A leucine near the end of an N-terminal helix lay at the centre of the target site, between a hydrophobic helical face and a short glycine-containing loop. The target was a bacterial TPM domain-containing protein, and the binder an 83-residue helical miniprotein. All structures and effects on binding described here came from prediction, not from laboratory measurement.

Target sequence: MDPVRILRHLITGQSAIKRAFPPATLTVIEQAIAHSETLHGGEIVFAVEASLDLPLLLQNQIIRERAIDVFSLLRVWDTEHNNGVLIYLLMADHDVEIVADRGIHTKVDQTIWETACDTMKTTFRHGQFEQGVLAGIDLSTRVLQQFFPASTGKRKSELPDRPVVL

Starting binder: QEFDDDDREILKFARRFLEALDEVDDEEDPDSPQDKMARIAERFGFDLDDEDEKDRVQRIATLLQDSGFRDALEEAIEEAEAQ

Here is the predicted structure of the unmutated complex.
């Protein structure tokens, strides 16, 4: 049992999200995702959650497991080319996961995602939440440009660009 | 166990919260349990008009009544203070 982690999650609520992601910051992130999607054929979703529910904490759930559940919950898999990318932030742990769908996962060395997440975690611990999320979007954009370059002609957004607050 | 600065802030909160709970429990005040929780929440700056914050205060108080969790938390507090 990790009582410090459990208590940290219990005291980390929606107010922590509101402080880290005021409306202006959510707008900047939404605009960055929208702009990114003009540069490639993939989809980027950003989701933030304050803390894990107590049953999951007692089971010692790790962020990767929760991020995969959120990927499914938000239907990030629902793209024609299986090229959705979820950036998931867990506020209580200042921790982040990037979950790439199967159209990307087999093409990219996982250490690229892991290194980016480690850097973002450090940025979040210094209170720089907008900056950290924008860095994750930038990396995801570069990966998606490489494997799913934008085509000329009309583009249909398959997933919402608006940040998801869980 | 080695505690970083964030852990130490959590443990400082935990000590203050436990002391507040013990003070309220020692009072022979006819206040309802709800009134006692409101006093604790106000002391720590929780907004009880916010349903999320209200729920979290109640869960914290309930969890701290579990002797296994409380003992583990008190051990962590003492360890951090000894460093």
């Amino acid at each position: 049992m990790d009582p410090v982690r459990i208590l940290r999650h219990l005291i980390t609520g929606q107010s922590a999200i509101k402080r880290a992601f005021p409306p202006a910051t959510l707008t900047v992130i939404e605009q960055a995702i929208a702009h990114s999607e003009t540069l490639h054929g993939g989809e980027i979703v950003f989701a933030v959650e304050a803390s894990l529910d107590l049953p999951l904490l007692l089971q010692n759930q790790i962020i990767r497991e929760r991020a995969i559940d959120v990927f499914s919950l938000l239907r990030v898999w629902d793209t024609e080319h299986n090229n959705g990318v979820l950036i998931y932030l867990l506020m209580a742990d200042h921790d982040v996961e990037i979950v790439a769908d199967r159209g990307i996962h087999t093409k990219v060395d996982q250490t690229i995602w892991e290194t980016a997440c480690d850097t973002m975690k450090t940025t979040f611990r210094h209170g720089q939440f907008e900056q950290g999320v924008l860095a994750g979007i930038d990396l995801s954009t570069r990966v998606l440009q490489q494997f799913f370059p934008a085509s000329t002609g009309k583009r249909k957004s398959e997933l919402p660009d608006r940040p998801v607050v869980l | 166990q080695e505690f970083d600065d964030d852990d130490r802030e959590i443990l400082k909160f935990a000590r203050r919260f436990l002391e507040a709970l013990d003070e309220v429990d020692d009072e022979e005040d006819p206040d309802s349990p709800q009134d006692k929780m409101a006093r604790i929440a106000e002391r720590f700056g929780f907004d009880l008009d916010d349903e999320d914050e209200k729920d979290r205060v109640q869960r914290i108080a309930t969890l701290l009544q579990d002797s296994g969790f409380r003992d583990a938390l008190e051990e962590a507090i003492e360890e951090a203070e000894a460093q």

In the starting model, binder helix 1 lay along target V4, L7, R8 and I11. Helix 3 covered that central leucine, target L10, and met the loop beyond it, while helix 4 rested against target M1, P3, I6 and L7. Each mutant was made from, and compared with, the best design so far, termed the incumbent.

Binding was evaluated for A14→G, in binder helix 1, which was predicted to help. Alanine and glycine alike only grazed target L7. Elsewhere, binder F3 gained contact with target V4, F69 with L7 and A72 with M1, while losses included the salt bridge from binder D6 to target R125. Removing the methyl group may have let the binder settle differently, but the local contacts did not explain the gain. This mutant became the incumbent.

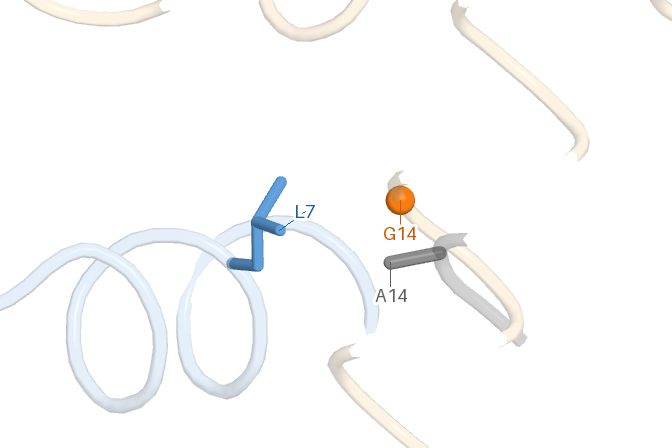
A14→G beside target L7, with the old side chain in gray, the new one in orange and target residues in blue. In every panel, a dashed line is a polar contact in that particular model; the text follows the consensus of the predictions, so the two can differ.

Once T62→E was introduced in helix 3, the binder was predicted to bind about as before. Neither residue maintained contact with the target, so the added charge presumably had little to act on. T62 was retained.

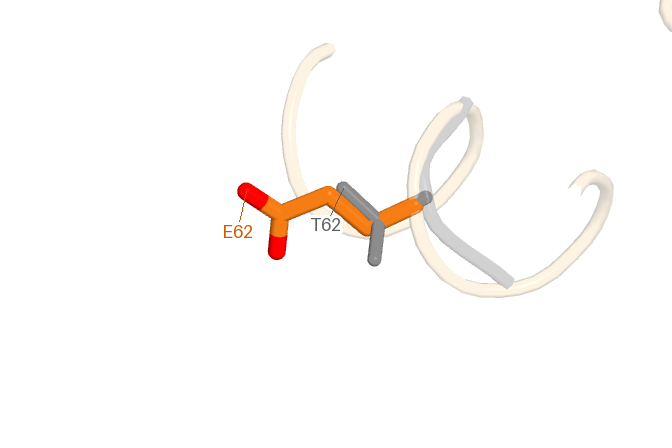
T62→E, with no target residue near enough to be drawn.

With F69→L, in helix 4, the modelled binder held the target less firmly. The phenylalanine had spanned target M1, P3, I6 and L7, whereas the smaller leucine no longer reached L7. Binder F13 and L73 picked up that residue, but binder R56 lost its hydrogen bonds to target H9, T12 and S51. The broad ring probably both covered this hydrophobic patch and steadied the wider interface. F69 was kept.

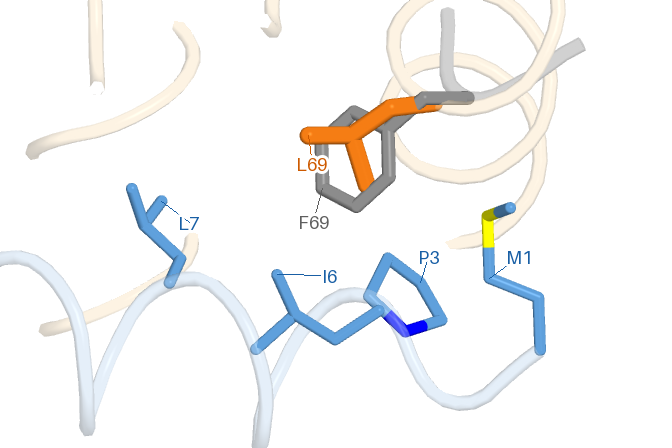
F69→L among target M1, P3, I6 and L7.

The predicted effect of D7→E with R56→Q was detrimental. In helix 1, glutamate still touched target V4 but lacked the aspartate's salt bridge to R8. In helix 3, the arginine had hydrogen-bonded to target S51 and to the backbone of H9, L10 and T12, while lying against L10 and G13. Glutamine bonded only to the backbone of L10 and I11, and binder D52 lost its bond to target Q14. Either edit could have been responsible, and neither was kept.

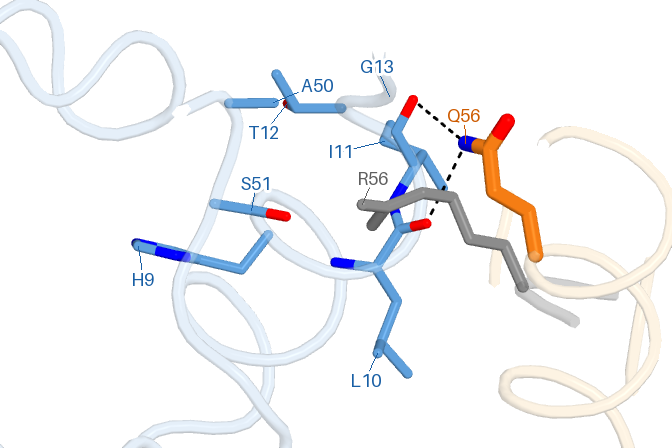
R56→Q beside target residues H9 to G13, A50 and S51.

The mutant combining R56→L and F69→L, set against the incumbent, was a far weaker binder in the prediction. Leucine at 56, whose side chain cannot form hydrogen bonds, merely touched target I11, and binder D52 came away from target Q14. Leucine at 69 reached only target M1 and I6. The decline exceeded that for F69→L alone, suggesting an added cost from putting a hydrocarbon against polar backbone. Both edits were discarded.

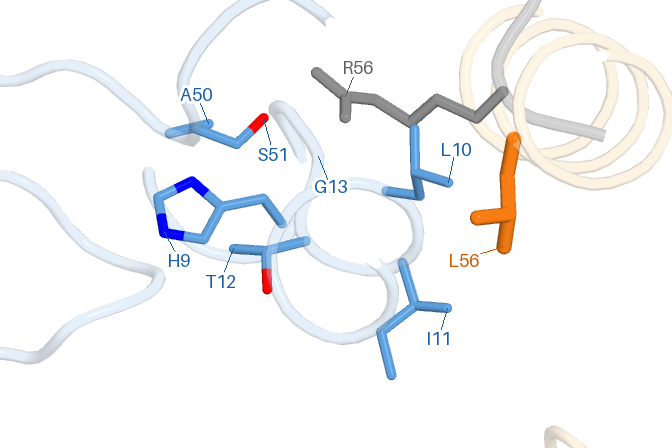
R56→L beside target residues H9 to G13, A50 and S51.

The mutant carrying R59→E and A72→M, modelled with the target, seemed no different as a binder. Glutamate at 59, in helix 3, lay against target L10 as arginine had, so that contact probably relied on the aliphatic stem more than the charge. Methionine at 72, in helix 4, kept the alanine's contact with target M1 but not with P3. The incumbent stood.

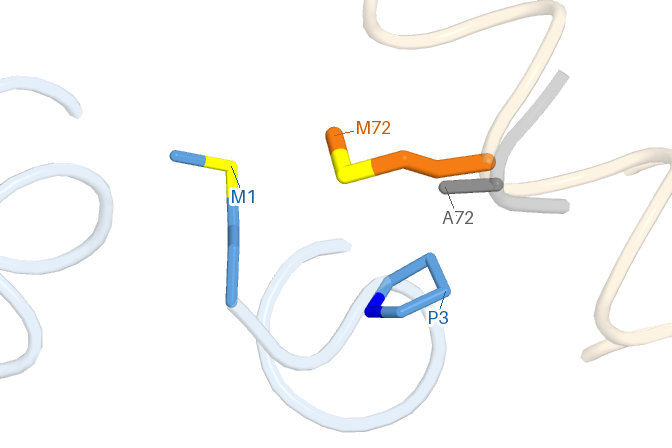
A72→M next to target M1 and P3.

Binding was evaluated for R56→K, which was predicted to hurt. Lysine touched target I11 and bonded to its backbone, but reproduced none of the arginine's hydrogen bonds, and binder D52 again left target Q14. Positive charge alone thus appeared insufficient. Carbonyls are typically left exposed where a helix ends, and a flat guanidinium group can serve several at once more readily than a lysine amine can. R56 was retained.

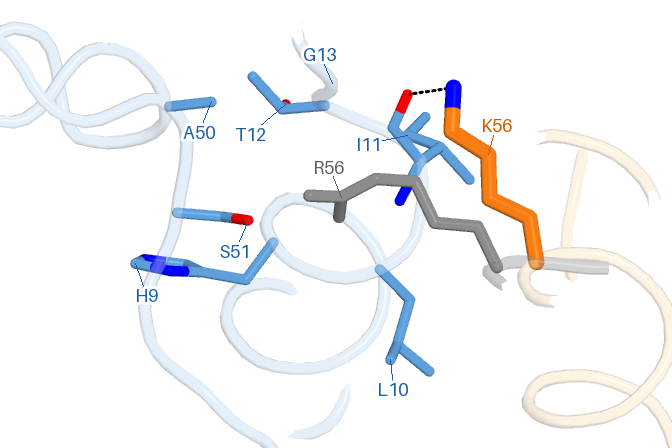
R56→K beside target residues H9 to G13, A50 and S51.

Once D52→A was introduced in helix 3, the binder was predicted to bind more loosely. The aspartate had rested against target Q14 and hydrogen-bonded to its backbone, whereas alanine made no lasting contact. Binder R56, one turn away, also lost its bonds to target H9, T12 and S51, gaining one to the I11 backbone. The carboxylate may therefore have helped to position the arginine. The edit was dropped.

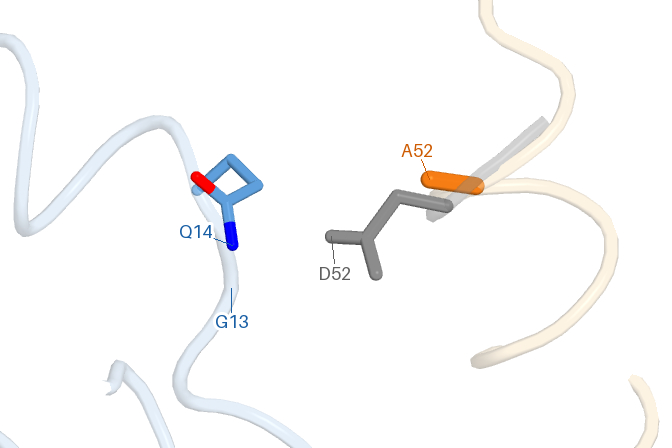
D52→A near target G13 and Q14.

With L11→I and R56→D, the modelled binder held the target less firmly. Isoleucine, in helix 1, preserved the contact with target V4. Aspartate at 56 touched target G13 and bonded to Q14 and S15 in place of the arginine's partners. The binder moved on the target: its D52 traded Q14 for S15 and a salt bridge with K18, and its F69 lost P3. The charge reversal was the likelier cause, since a carboxylate cannot donate hydrogen bonds to carbonyls, but it was not tested alone. Neither edit was kept.

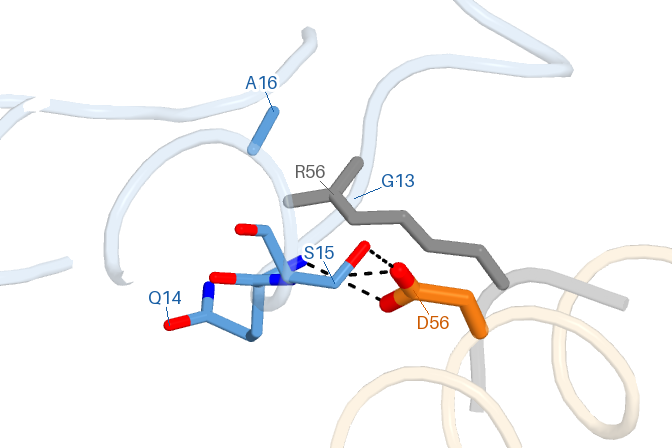
R56→D near target G13, Q14, S15 and A16, with the old binder superimposed on the new pose.

The predicted effect of D52→S was detrimental. Although polar, serine lost the hold on target Q14 just as alanine had, and binder R56 lost its bonds to target H9 and T12 and its contact with G13. Both substitutions suggested that the position needed the reach or charge of aspartate, which was retained.

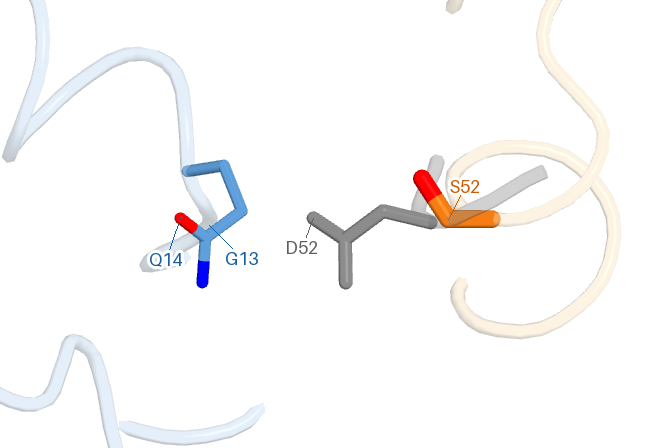
D52→S near target G13 and Q14.

The P30→A mutant, set against the incumbent, was computed to be a roughly equivalent binder. This binder loop position did not engage the target with either residue, and the rigidity of proline seemed to matter little. The edit was not adopted.

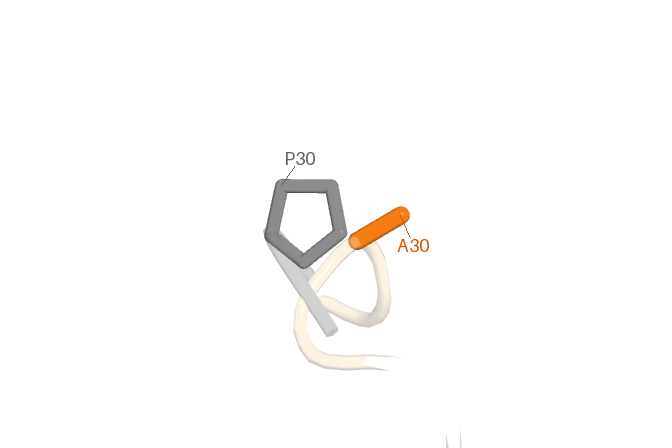
P30→A, with no target residue within drawing range.

The Q34→E mutant, modelled in complex, also seemed no different as a binder. Both the amide and the carboxylate, in helix 2, stayed clear of the target, and the incumbent was unchanged.

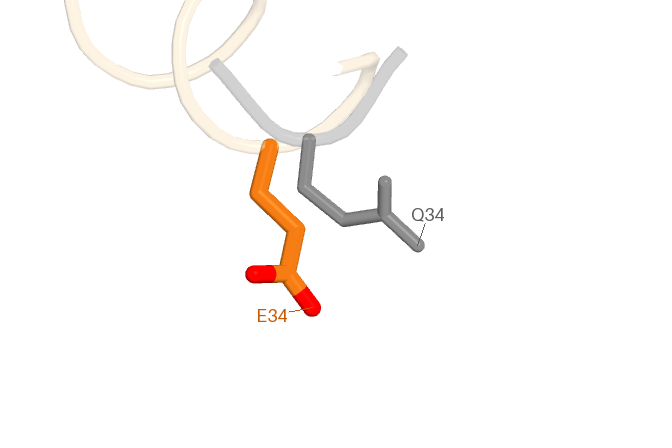
Q34→E, with no target residue close enough to show.

Binding was evaluated for I60→L, in helix 3, which was predicted neither to help nor to hurt. Leucine kept the isoleucine's contact with target L10 and also reached I11. This greasy surface apparently accepted either isomer, with no evident benefit from the extra contact. I60 was kept.

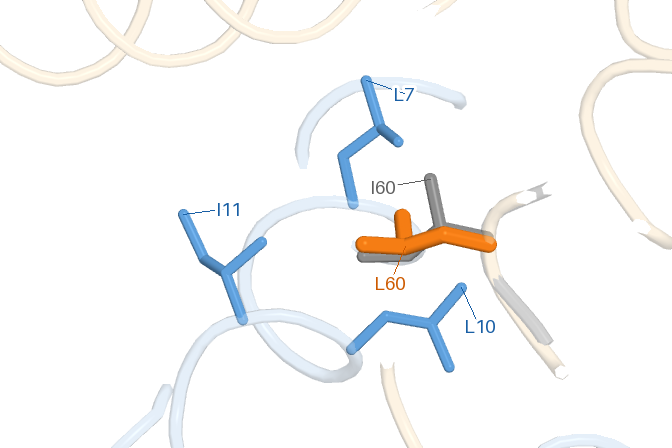
I60→L beside target L7, L10 and I11.

Once E51→P and R59→K were introduced together in helix 3, the binder was predicted to bind more tightly. Position 51 had no persistent target contact before or after, and lysine lay against target L10 as arginine had, so the contacts offered no explanation. Proline can suit the start of a helix and might have stiffened the stretch bearing binder D52 and R56, but neither edit was isolated. Both were carried forward in the new incumbent.

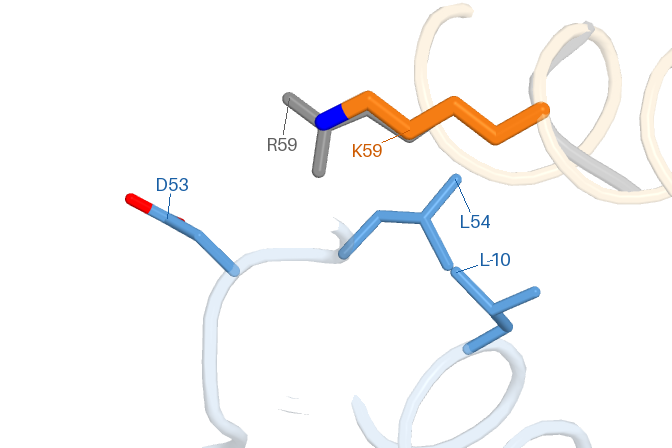
R59→K near target L10, D53 and L54.

With G68→D, in helix 4, the modelled binder held the target about as firmly. Like glycine, aspartate only brushed target M1, suggesting a peripheral position with room for a side chain but little to gain from it. G68 was retained.

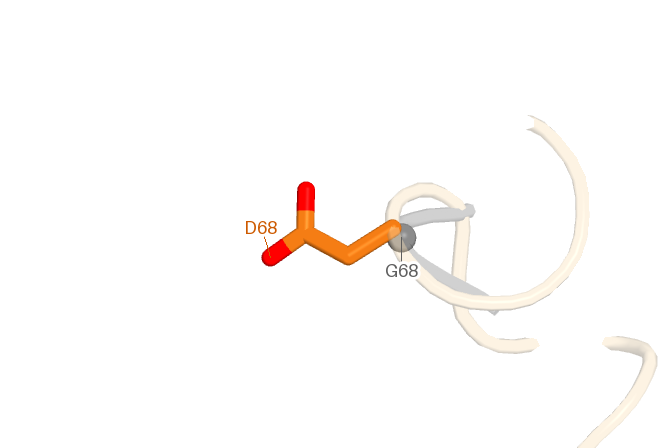
G68→D, with no target residue near enough to appear.

The predicted effect of R56→H was strongly detrimental. Histidine still touched target L10 and bonded to its backbone, but lost H9, T12, G13 and S51. Binder D52 lost its bond to target Q14, and a new contact between binder K59 and target L54 did not compensate. The short, largely neutral imidazole probably could not span the arginine's acceptors. The edit was discarded.

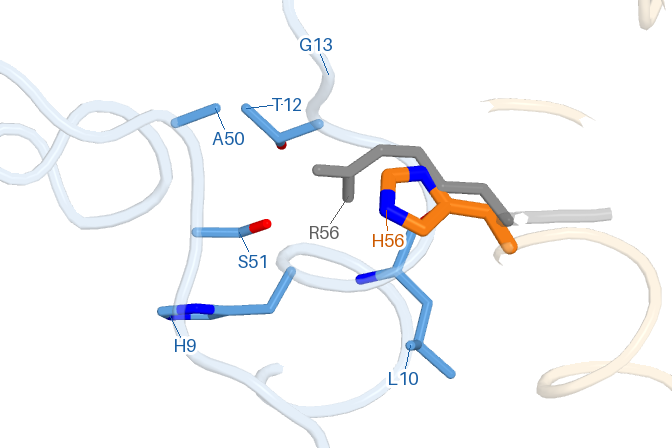
R56→H beside target H9, L10, T12, G13, A50 and S51.

The best design overall carried A14→G, E51→P and R59→K. It was predicted to bind far better than the starting design, with a confidently modelled interface.

Final binder: QEFDDDDREILKFGRRFLEALDEVDDEEDPDSPQDKMARIAERFGFDLDDPDEKDRVQKIATLLQDSGFRDALEEAIEEAEAQ

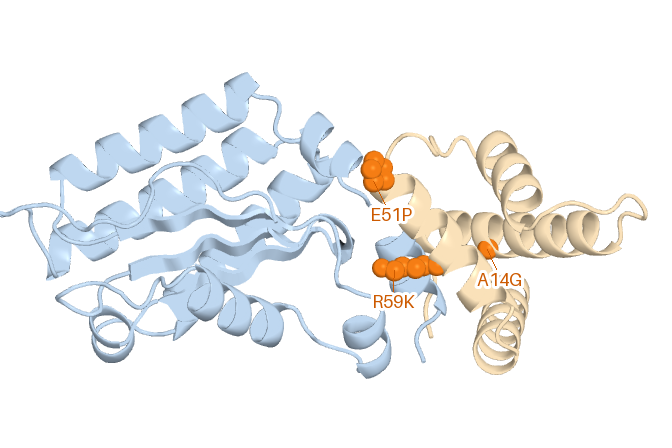
The final complex, with the target in pale blue, the binder in pale orange and side chains differing from the start as orange spheres.

The predictions favored a binder that paired hydrophobic cover of the target's N-terminal helix with precise hydrogen bonding at its end. The preferred arrangement had arginine at binder position 56, engaging target S51 and the backbone of H9, L10 and T12, with aspartate at 52 holding the Q14 backbone. Phenylalanine at 69 covered target M1, P3, I6 and L7. Binder F3, I10, L11 and F13 supplied nonpolar cover for the face formed by target V4, L7 and I11, and D7 paired with target R8, although none of these was edited alone. Around target L10, binder position 60 accepted isoleucine or leucine, and 59 appeared mainly to need an aliphatic stem. Glycine at 14 was favored, as was proline at 51 together with lysine at 59, for reasons the contacts left open. The predictions argued against replacing R56, even with lysine, against shortening D52 to alanine or serine, and against exchanging the ring of F69 for leucine.